Interviewer: The site combines exposed hydrophobic side chains, open backbone groups and scattered charges, so a binder has to cover greasy surface without stranding polar atoms. It belongs to a dinitrogenase iron-molybdenum cofactor biosynthesis domain-containing protein from Bacteroidota, and the binder is a nanobody.

The target sequence is: MTKVAIPIEKDCLSTHFGLCSHYVVFTIEKSKVVEKVKVKPDFTAIEEFPQWLIGMGVTDVVTYKINPVLIPEFIKSKINVFVGTNQIAPDLLVADYINGKLKSNEEILNS

The starting nanobody is: QVQLVESGGGLVQPGRSLRLSCAASGYSSSISLMAWYRQAPGKQRELVASIFFSRYTDYADSVKGRFTISRDNGKNTVYLQMNSLKPEDTAVYYCNVDYRDYWGQGTQVTVSS

A model of the two together, with the target as the first chain:
Amino acid sequence: MTKVAIPIEKDCLSTHFGLCSHYVVFTIEKSKVVEKVKVKPDFTAIEEFPQWLIGMGVTDVVTYKINPVLIPEFIKSKINVFVGTNQIAPDLLVADYINGKLKSNEEILNS
Amino acid sequence: QVQLVESGGGLVQPGRSLRLSCAASGYSSSISLMAWYRQAPGKQRELVASIFFSRYTDYADSVKGRFTISRDNGKNTVYLQMNSLKPEDTAVYYCNVDYRDYWGQGTQVTVSS
């Protein structure tokens, strides 16, 4: 079972993980979205994100930018991260994820 | 069609080394994470090592210091250098991309005296 978390600002992918109005979490079974929920953390400290995502059963994060300190914690927790993806609506991003078309760009981590 | 092709397995004596490789093809986008799993007879498949792009690695405790994961820059190929092999490393080894439930045939590693 796959759960994909996407940070949202103004109905599209937020520029920064952790600096967004809310998150959308998609549950995917057999290449189909079976649940879509809107969630918002009640904390501000960056260190709390890994456990928050683990607690929701999140397996993947799709974002544009992310504080690189989070990436080792996500990988250790078996949470994959896609970075530098297109800043479009979350339903379109998750469709690209499911269809193997999601583009992830390592170069965003250098900025 | 997405394909994962593992190679480099074999029968070796304890203490010897093997280098596994895996080519991923049919992907239309870049791969964030590549990983190696293994499955011994009658056991569940377990994560052995993972590598995020060319930056961050993680290892199962049982292989730390003996195994090294790497990947080719800009290629969809992942490697596993396995040193100081032990009989308990005997398994079919599978590569994986982005933690997806998508598997090749694997490559057999047998460590026995």

Where does it sit?

Designer: CDR1 lies along the target's G100 to S104 loop and the strand around V81. CDR2 faces helices carrying the target's I71, I75 and E106, and CDR3 lies near its K78 and N80. Numbering is sequential along each chain, not an antibody scheme. Every structure and binding outcome here is a computed prediction, and none is measured.

Interviewer: I'm worried that S28N, Y56E and D58Y together might wreck predicted binding. Should I be?

Designer: Yes, it is predicted to worsen greatly. In CDR1, S28 hydrogen-bonds to the target's G100 backbone. In CDR2, Y56 rests against the target's I71 and P72, while D58 grazes its K76. The variant has no reliable placement. Charge beside a hydrophobic patch may be costly, but no substitution can be singled out. The starting sequence remains the working design.

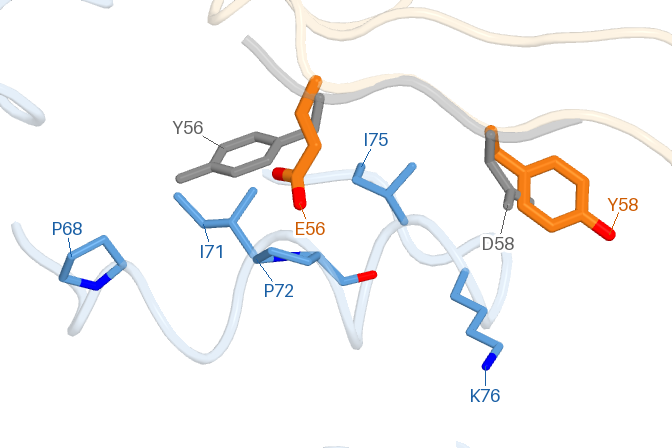
Y56E and D58Y overlaid on the earlier pose near target I71, P72 and K76, with old side chains gray, new ones orange and target residues blue. In every panel, a dashed line is a polar contact in that particular model; the text follows the consensus of the predictions, so the two can differ.

Interviewer: How should a variant with S29I, L33N and Y99Q rank against the working design?

Designer: Far below it in predicted binding. In CDR1, S29 bonds to the backbone of the target's G100 and L102, and L33 covers its I75. CDR3's Y99 lies against the target's K78 and N80. No dependable complex emerges. Losing a hydroxyl, a hydrophobic side chain or a ring could each matter, and all three substitutions are dropped.

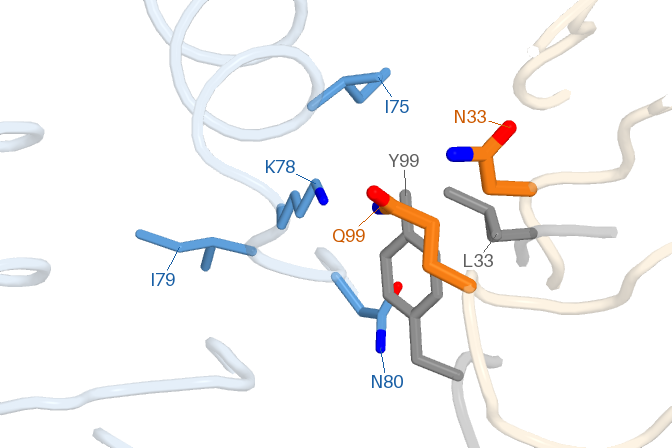
Y99Q and L33N with target I75, K78 and N80.

Interviewer: Does D98P reduce predicted affinity?

Designer: No, affinity is predicted to increase, so it enters the working design. This CDR3 aspartate bonded to the target's N80 and touched F82, whereas proline leans on the target's K78. The pose shifts: the binder's S29 gains contacts with the target's F82 and G100, while its S32, Y56 and R100 each give up an interaction. Proline may stiffen the loop into a better overall fit.

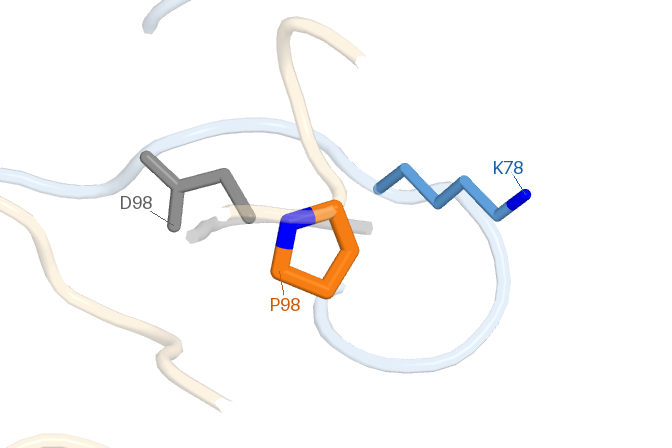
D98P beside target K78, with the old binder overlaid on the new pose.

Interviewer: Should I worry about S28G?

Designer: No, it should enhance modelled binding, and it is kept. Glycine retains serine's backbone bond to the target's K103 but loses the bonds to G100, and the neighboring S29 loses its side-chain bond there too. The contacts don't explain the gain, though CDR1 may benefit from a different backbone shape.

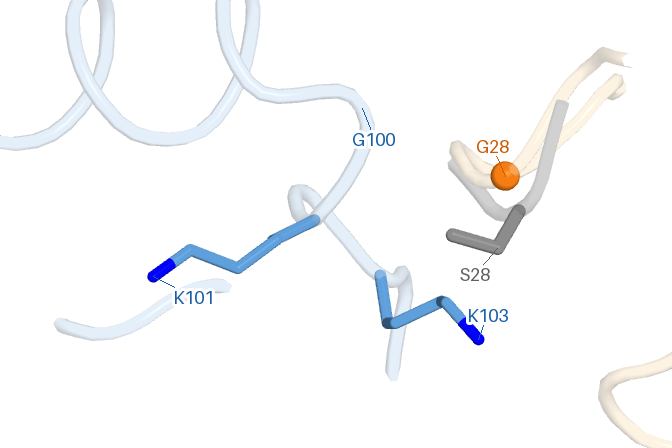
S28G near target G100, K101 and K103.

Interviewer: Where does the combination of S29Y, F53D and R100Q rank?

Designer: Far below the working design in the prediction, so it is discarded. S29 fits against the target's F82, G100 and L102. CDR2's F53 covers the target's V83, S104, E106 and L109, and CDR3's R100 bonds to its T2. The variant cannot be placed with confidence. Crowding at 29 and a negative charge near the target's E106 are plausible but unseparated causes.

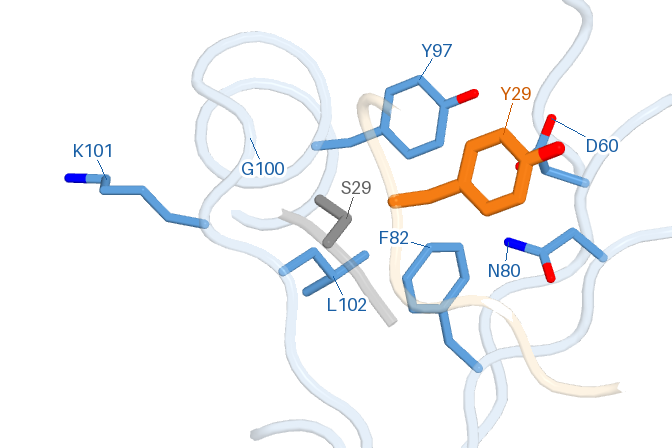
S29Y overlaid on the earlier pose among target F82, Y97, G100 and L102.

Interviewer: Does F53G alone lower the expected affinity?

Designer: Yes, expected affinity falls sharply, and phenylalanine stays. Glycine has nothing to fill the space between the target's V83, S104, E106 and L109, and no trustworthy pose results. I infer that the ring anchors CDR2.

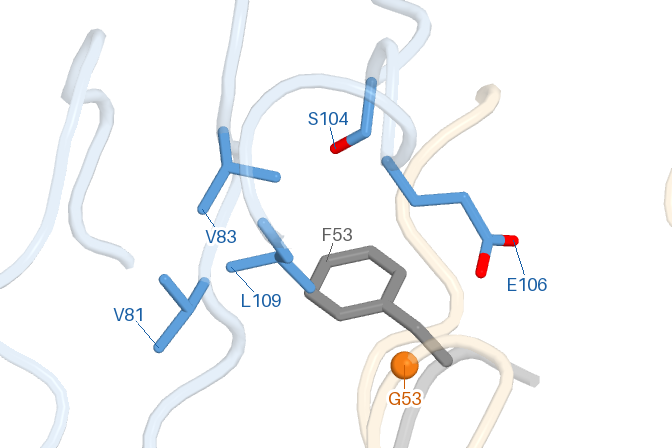
F53G overlaid on the earlier pose near target V83, S104, E106 and L109.

Interviewer: Could Y27N damage binding?

Designer: It seems to leave predicted binding alone, and it isn't adopted here. This CDR1 tyrosine only brushes the target's N80 and Y97, and asparagine just reaches its G100. The binder's G28 gains a backbone bond to that glycine and its R100 pairs with the target's D60, with no net benefit. The tyrosine ring appears dispensable.

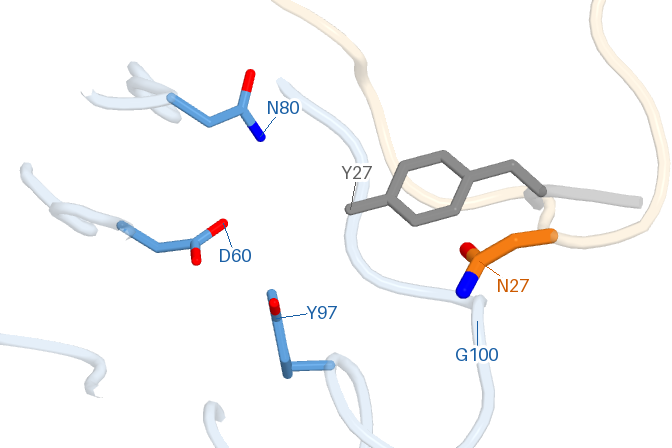
Y27N with target D60, N80, Y97 and G100.

Interviewer: How does L33Q compare with the working design?

Designer: About level in predicted binding, so leucine remains. Both side chains lie against the target's I75. Glutamine's methylene groups can probably supply enough nonpolar contact despite its polar tip.

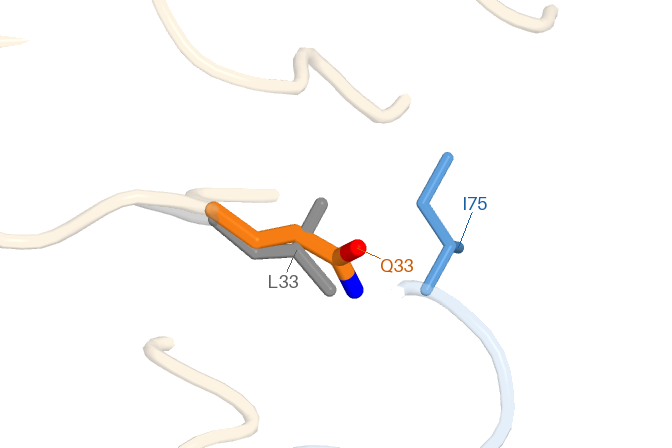
L33Q beside target I75.

Interviewer: Do L33N, F52Y and Y56F together reduce affinity?

Designer: Yes, predicted affinity decreases, and none is kept. The shorter N33 hardly reaches the target's I75. In CDR2, Y52 still meets the target's I71, I75 and V81, and F56 still meets I71. The binder's F53 trades contact with the target's S104 for V81, and its R55 loses a salt bridge to E106. Thinner coverage of the target's I75 or a hydroxyl in a greasy patch could contribute, but neither is isolated.

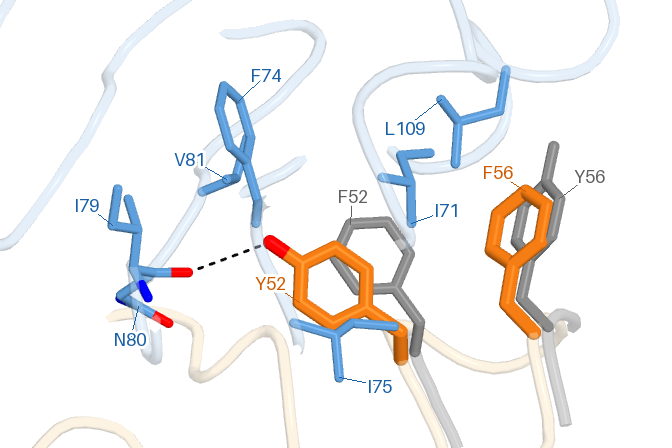
F52Y and Y56F near target I71, I75 and V81.

Interviewer: I'm uneasy about S32F. Should I be?

Designer: Yes, binding is predicted to become much worse, and it is dropped. This CDR1 serine sits against the target's strand, bonding to N80 and the V81 backbone. With phenylalanine, no credible pose is found. The ring cannot replace the hydroxyl's bonds and probably lacks room.

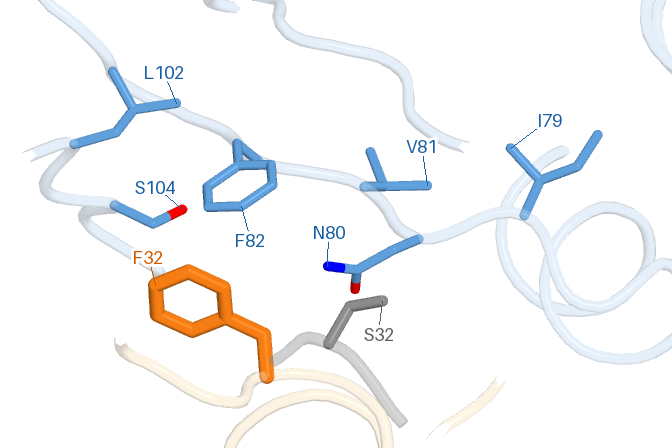
S32F near target N80, V81 and F82.

Interviewer: And how should S32G rank?

Designer: Far below the working design in predicted binding, so serine stays. The placement is again uncertain, yet glycine cannot crowd anything. Both replacements remove the hydroxyl, suggesting that its bonds to the target's N80 and V81 are what this position needs.

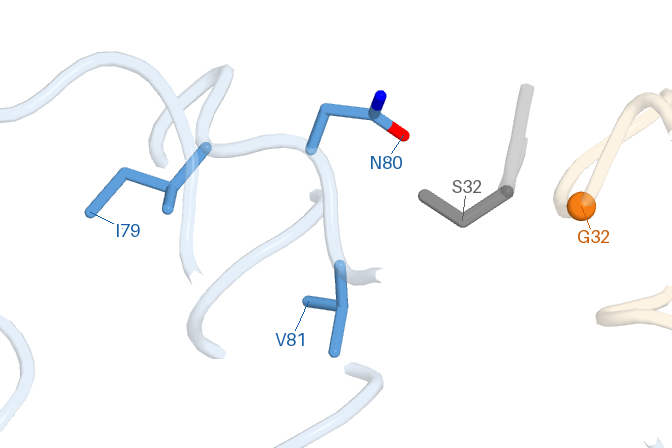
S32G with target I79, N80 and V81.

Interviewer: Does combining Y27N, S29N and Y99W weaken predicted affinity?

Designer: No, affinity is predicted to rise, and all three join the working design. N29 keeps serine's bonds to the target's G100 and L102 and also reaches the backbone of Y97 and K101. Y99 bonded to the target's D60 and Y97; W99 instead bonds to the T59 backbone, still lying against D60 and N80. N27 skims the target's G100, to which the binder's G28 regains a backbone bond. An amide plausibly suits this backbone-rich loop. Since Y27N alone was neutral, I suspect the other two, but cannot divide the credit.

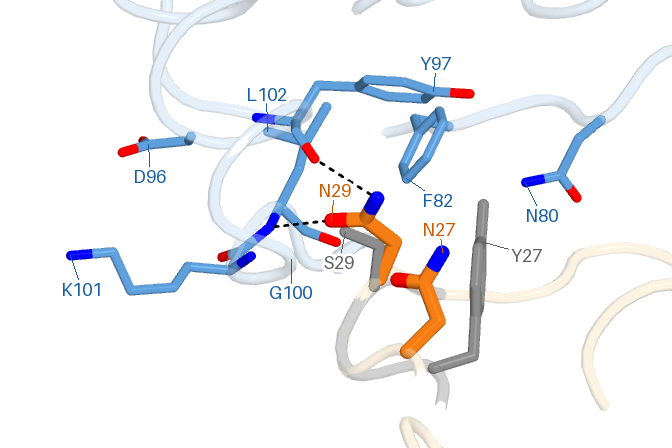
S29N and Y27N near target Y97, G100, K101 and L102.

Interviewer: Might F52T spoil binding?

Designer: Yes, the prediction is much worse, so it is set aside. F52 spans the target's I71, I75 and V81, and the threonine variant has no convincing placement. A short, partly polar side chain probably cannot cover that hydrophobic patch.

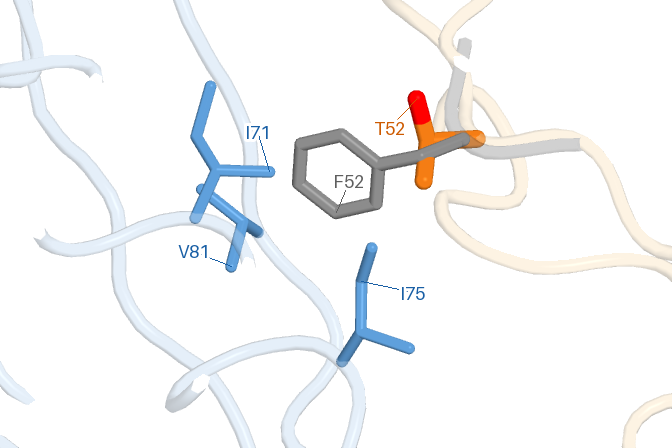
F52T overlaid on the earlier pose near target I71, I75 and V81.

Interviewer: Where do S30M, R55I and W99D together rank?

Designer: Below the working design in modelled binding, and they are left out. In CDR1, M30 preserves most of serine's contacts but loses its bond to the target's S104 backbone. In CDR2, I55 touches the target's L109 without arginine's bonds to L109 and N110. D99 gives up the target's T59 and D60 for K78 and N80, while the binder's R100 leaves T2 for D60 and Y97. Lost hydrogen bonds and lost aromatic surface could both contribute.

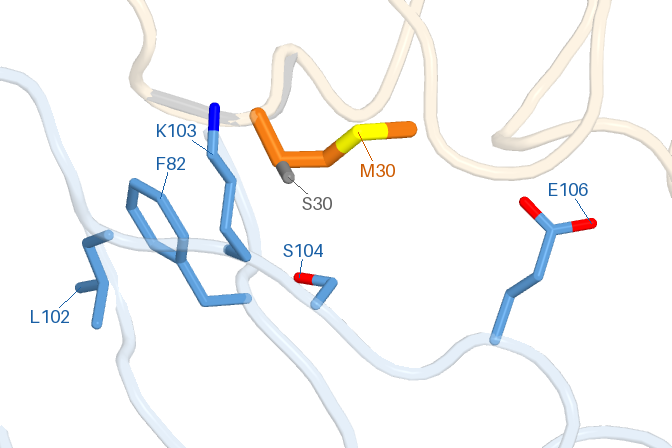
S30M with target F82, L102, K103 and S104.

Interviewer: Does F53R reduce affinity?

Designer: Yes, predicted affinity drops steeply, and F53 is retained. Arginine forms a salt bridge with the target's E106 and still touches L109, but abandons V83 and S104. The binder's framework G74 also loses its bond to E106. Apparently a charge pair cannot make up for the ring's fit.

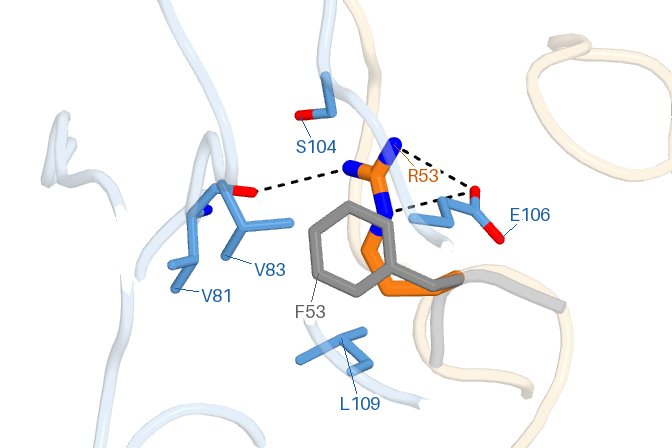
R53 replacing F53 near target V83, S104, E106 and L109.

Interviewer: Is R55K cause for concern?

Designer: No, it seems to leave predicted binding unchanged, and arginine stays. Lysine keeps a hydrogen bond to the target's N110 while giving up arginine's contacts with L109. Those may count for little, provided a long, basic side chain remains.

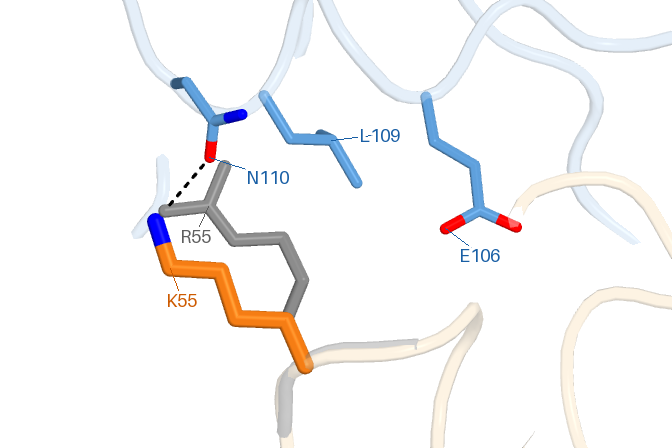
R55K near target E106, L109 and N110.

Interviewer: How should F53Y rank?

Designer: Level with the working design in the prediction, so it isn't carried forward. Tyrosine preserves the contacts with the target's V83, S104, E106 and L109, and adds bonds to S104 and the V81 backbone. These may only repay the cost of taking its hydroxyl out of water. Alongside glycine and arginine, this points to the aromatic ring as the important feature.

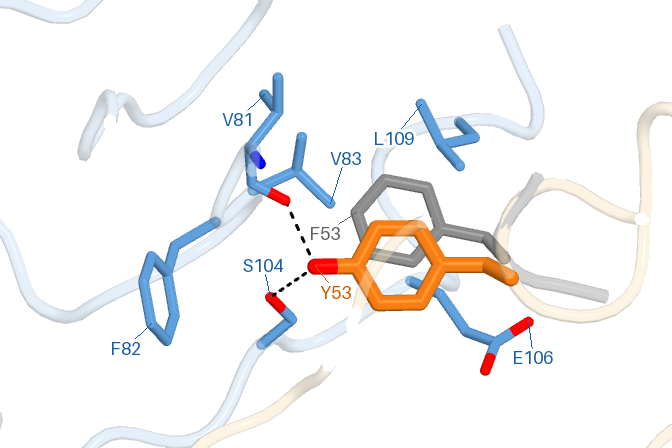
F53Y among target V81, V83, S104, E106 and L109.

Interviewer: Does G28N lower affinity?

Designer: No, predicted affinity seems steady, and glycine stays. Asparagine keeps the backbone bond to the target's G100 and loses the one to K103, while the binder's N27 settles against G100. Both residues tolerate unusual backbone angles, which might explain their similar showing.

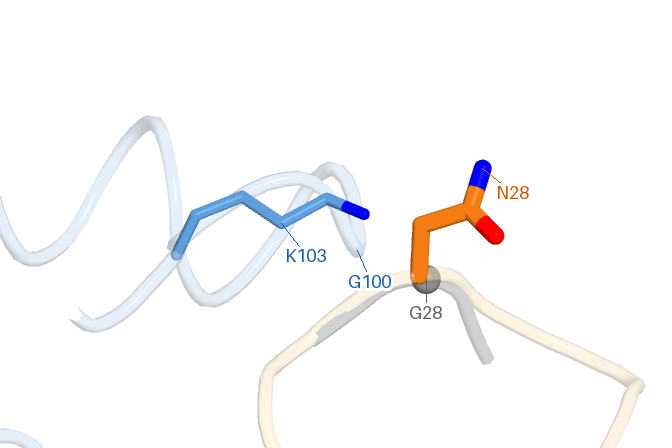
G28N beside target G100 and K103.

Interviewer: Which design comes out best overall?

Designer: The one carrying Y27N, S28G, S29N, D98P and Y99W. It is predicted to bind far better than the start, with a confidently modelled interface.

Its sequence is: QVQLVESGGGLVQPGRSLRLSCAASGNGNSISLMAWYRQAPGKQRELVASIFFSRYTDYADSVKGRFTISRDNGKNTVYLQMNSLKPEDTAVYYCNVPWRDYWGQGTQVTVSS

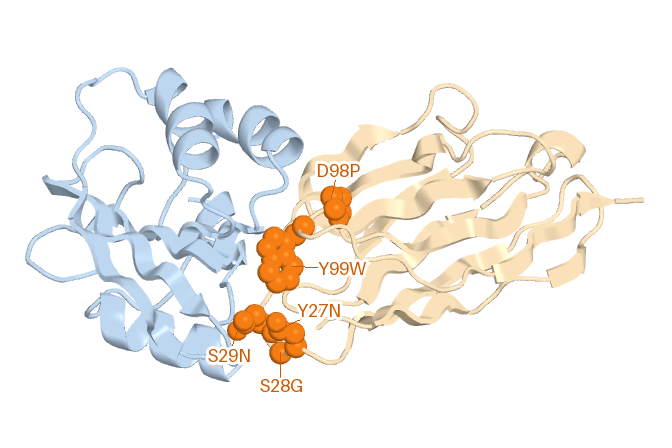
The final complex, with the target pale blue, the binder pale orange and side chains that differ from the start as orange spheres.

Interviewer: What does this target want from a binder?

Designer: The predictions favor aromatic anchors in CDR2: phenylalanine at 52 over the target's I71, I75 and V81, and phenylalanine or tyrosine at 53 against its V83 and L109. They favor serine at 32 for bonding to the target's N80 and V81, and glycine or asparagine at 28. The binder's N29 and S30 supply hydrogen bonds to the target's loop backbone, though neither is tested alone. In CDR3, proline at 98 is favored, and tryptophan at 99 belongs to the preferred combination.

There is latitude at the binder's 27, and for glutamine at 33 or lysine at 55. The predictions argue against replacing either CDR2 anchor with a small residue, trading the ring at 53 for a salt bridge, or removing the hydroxyl at 32.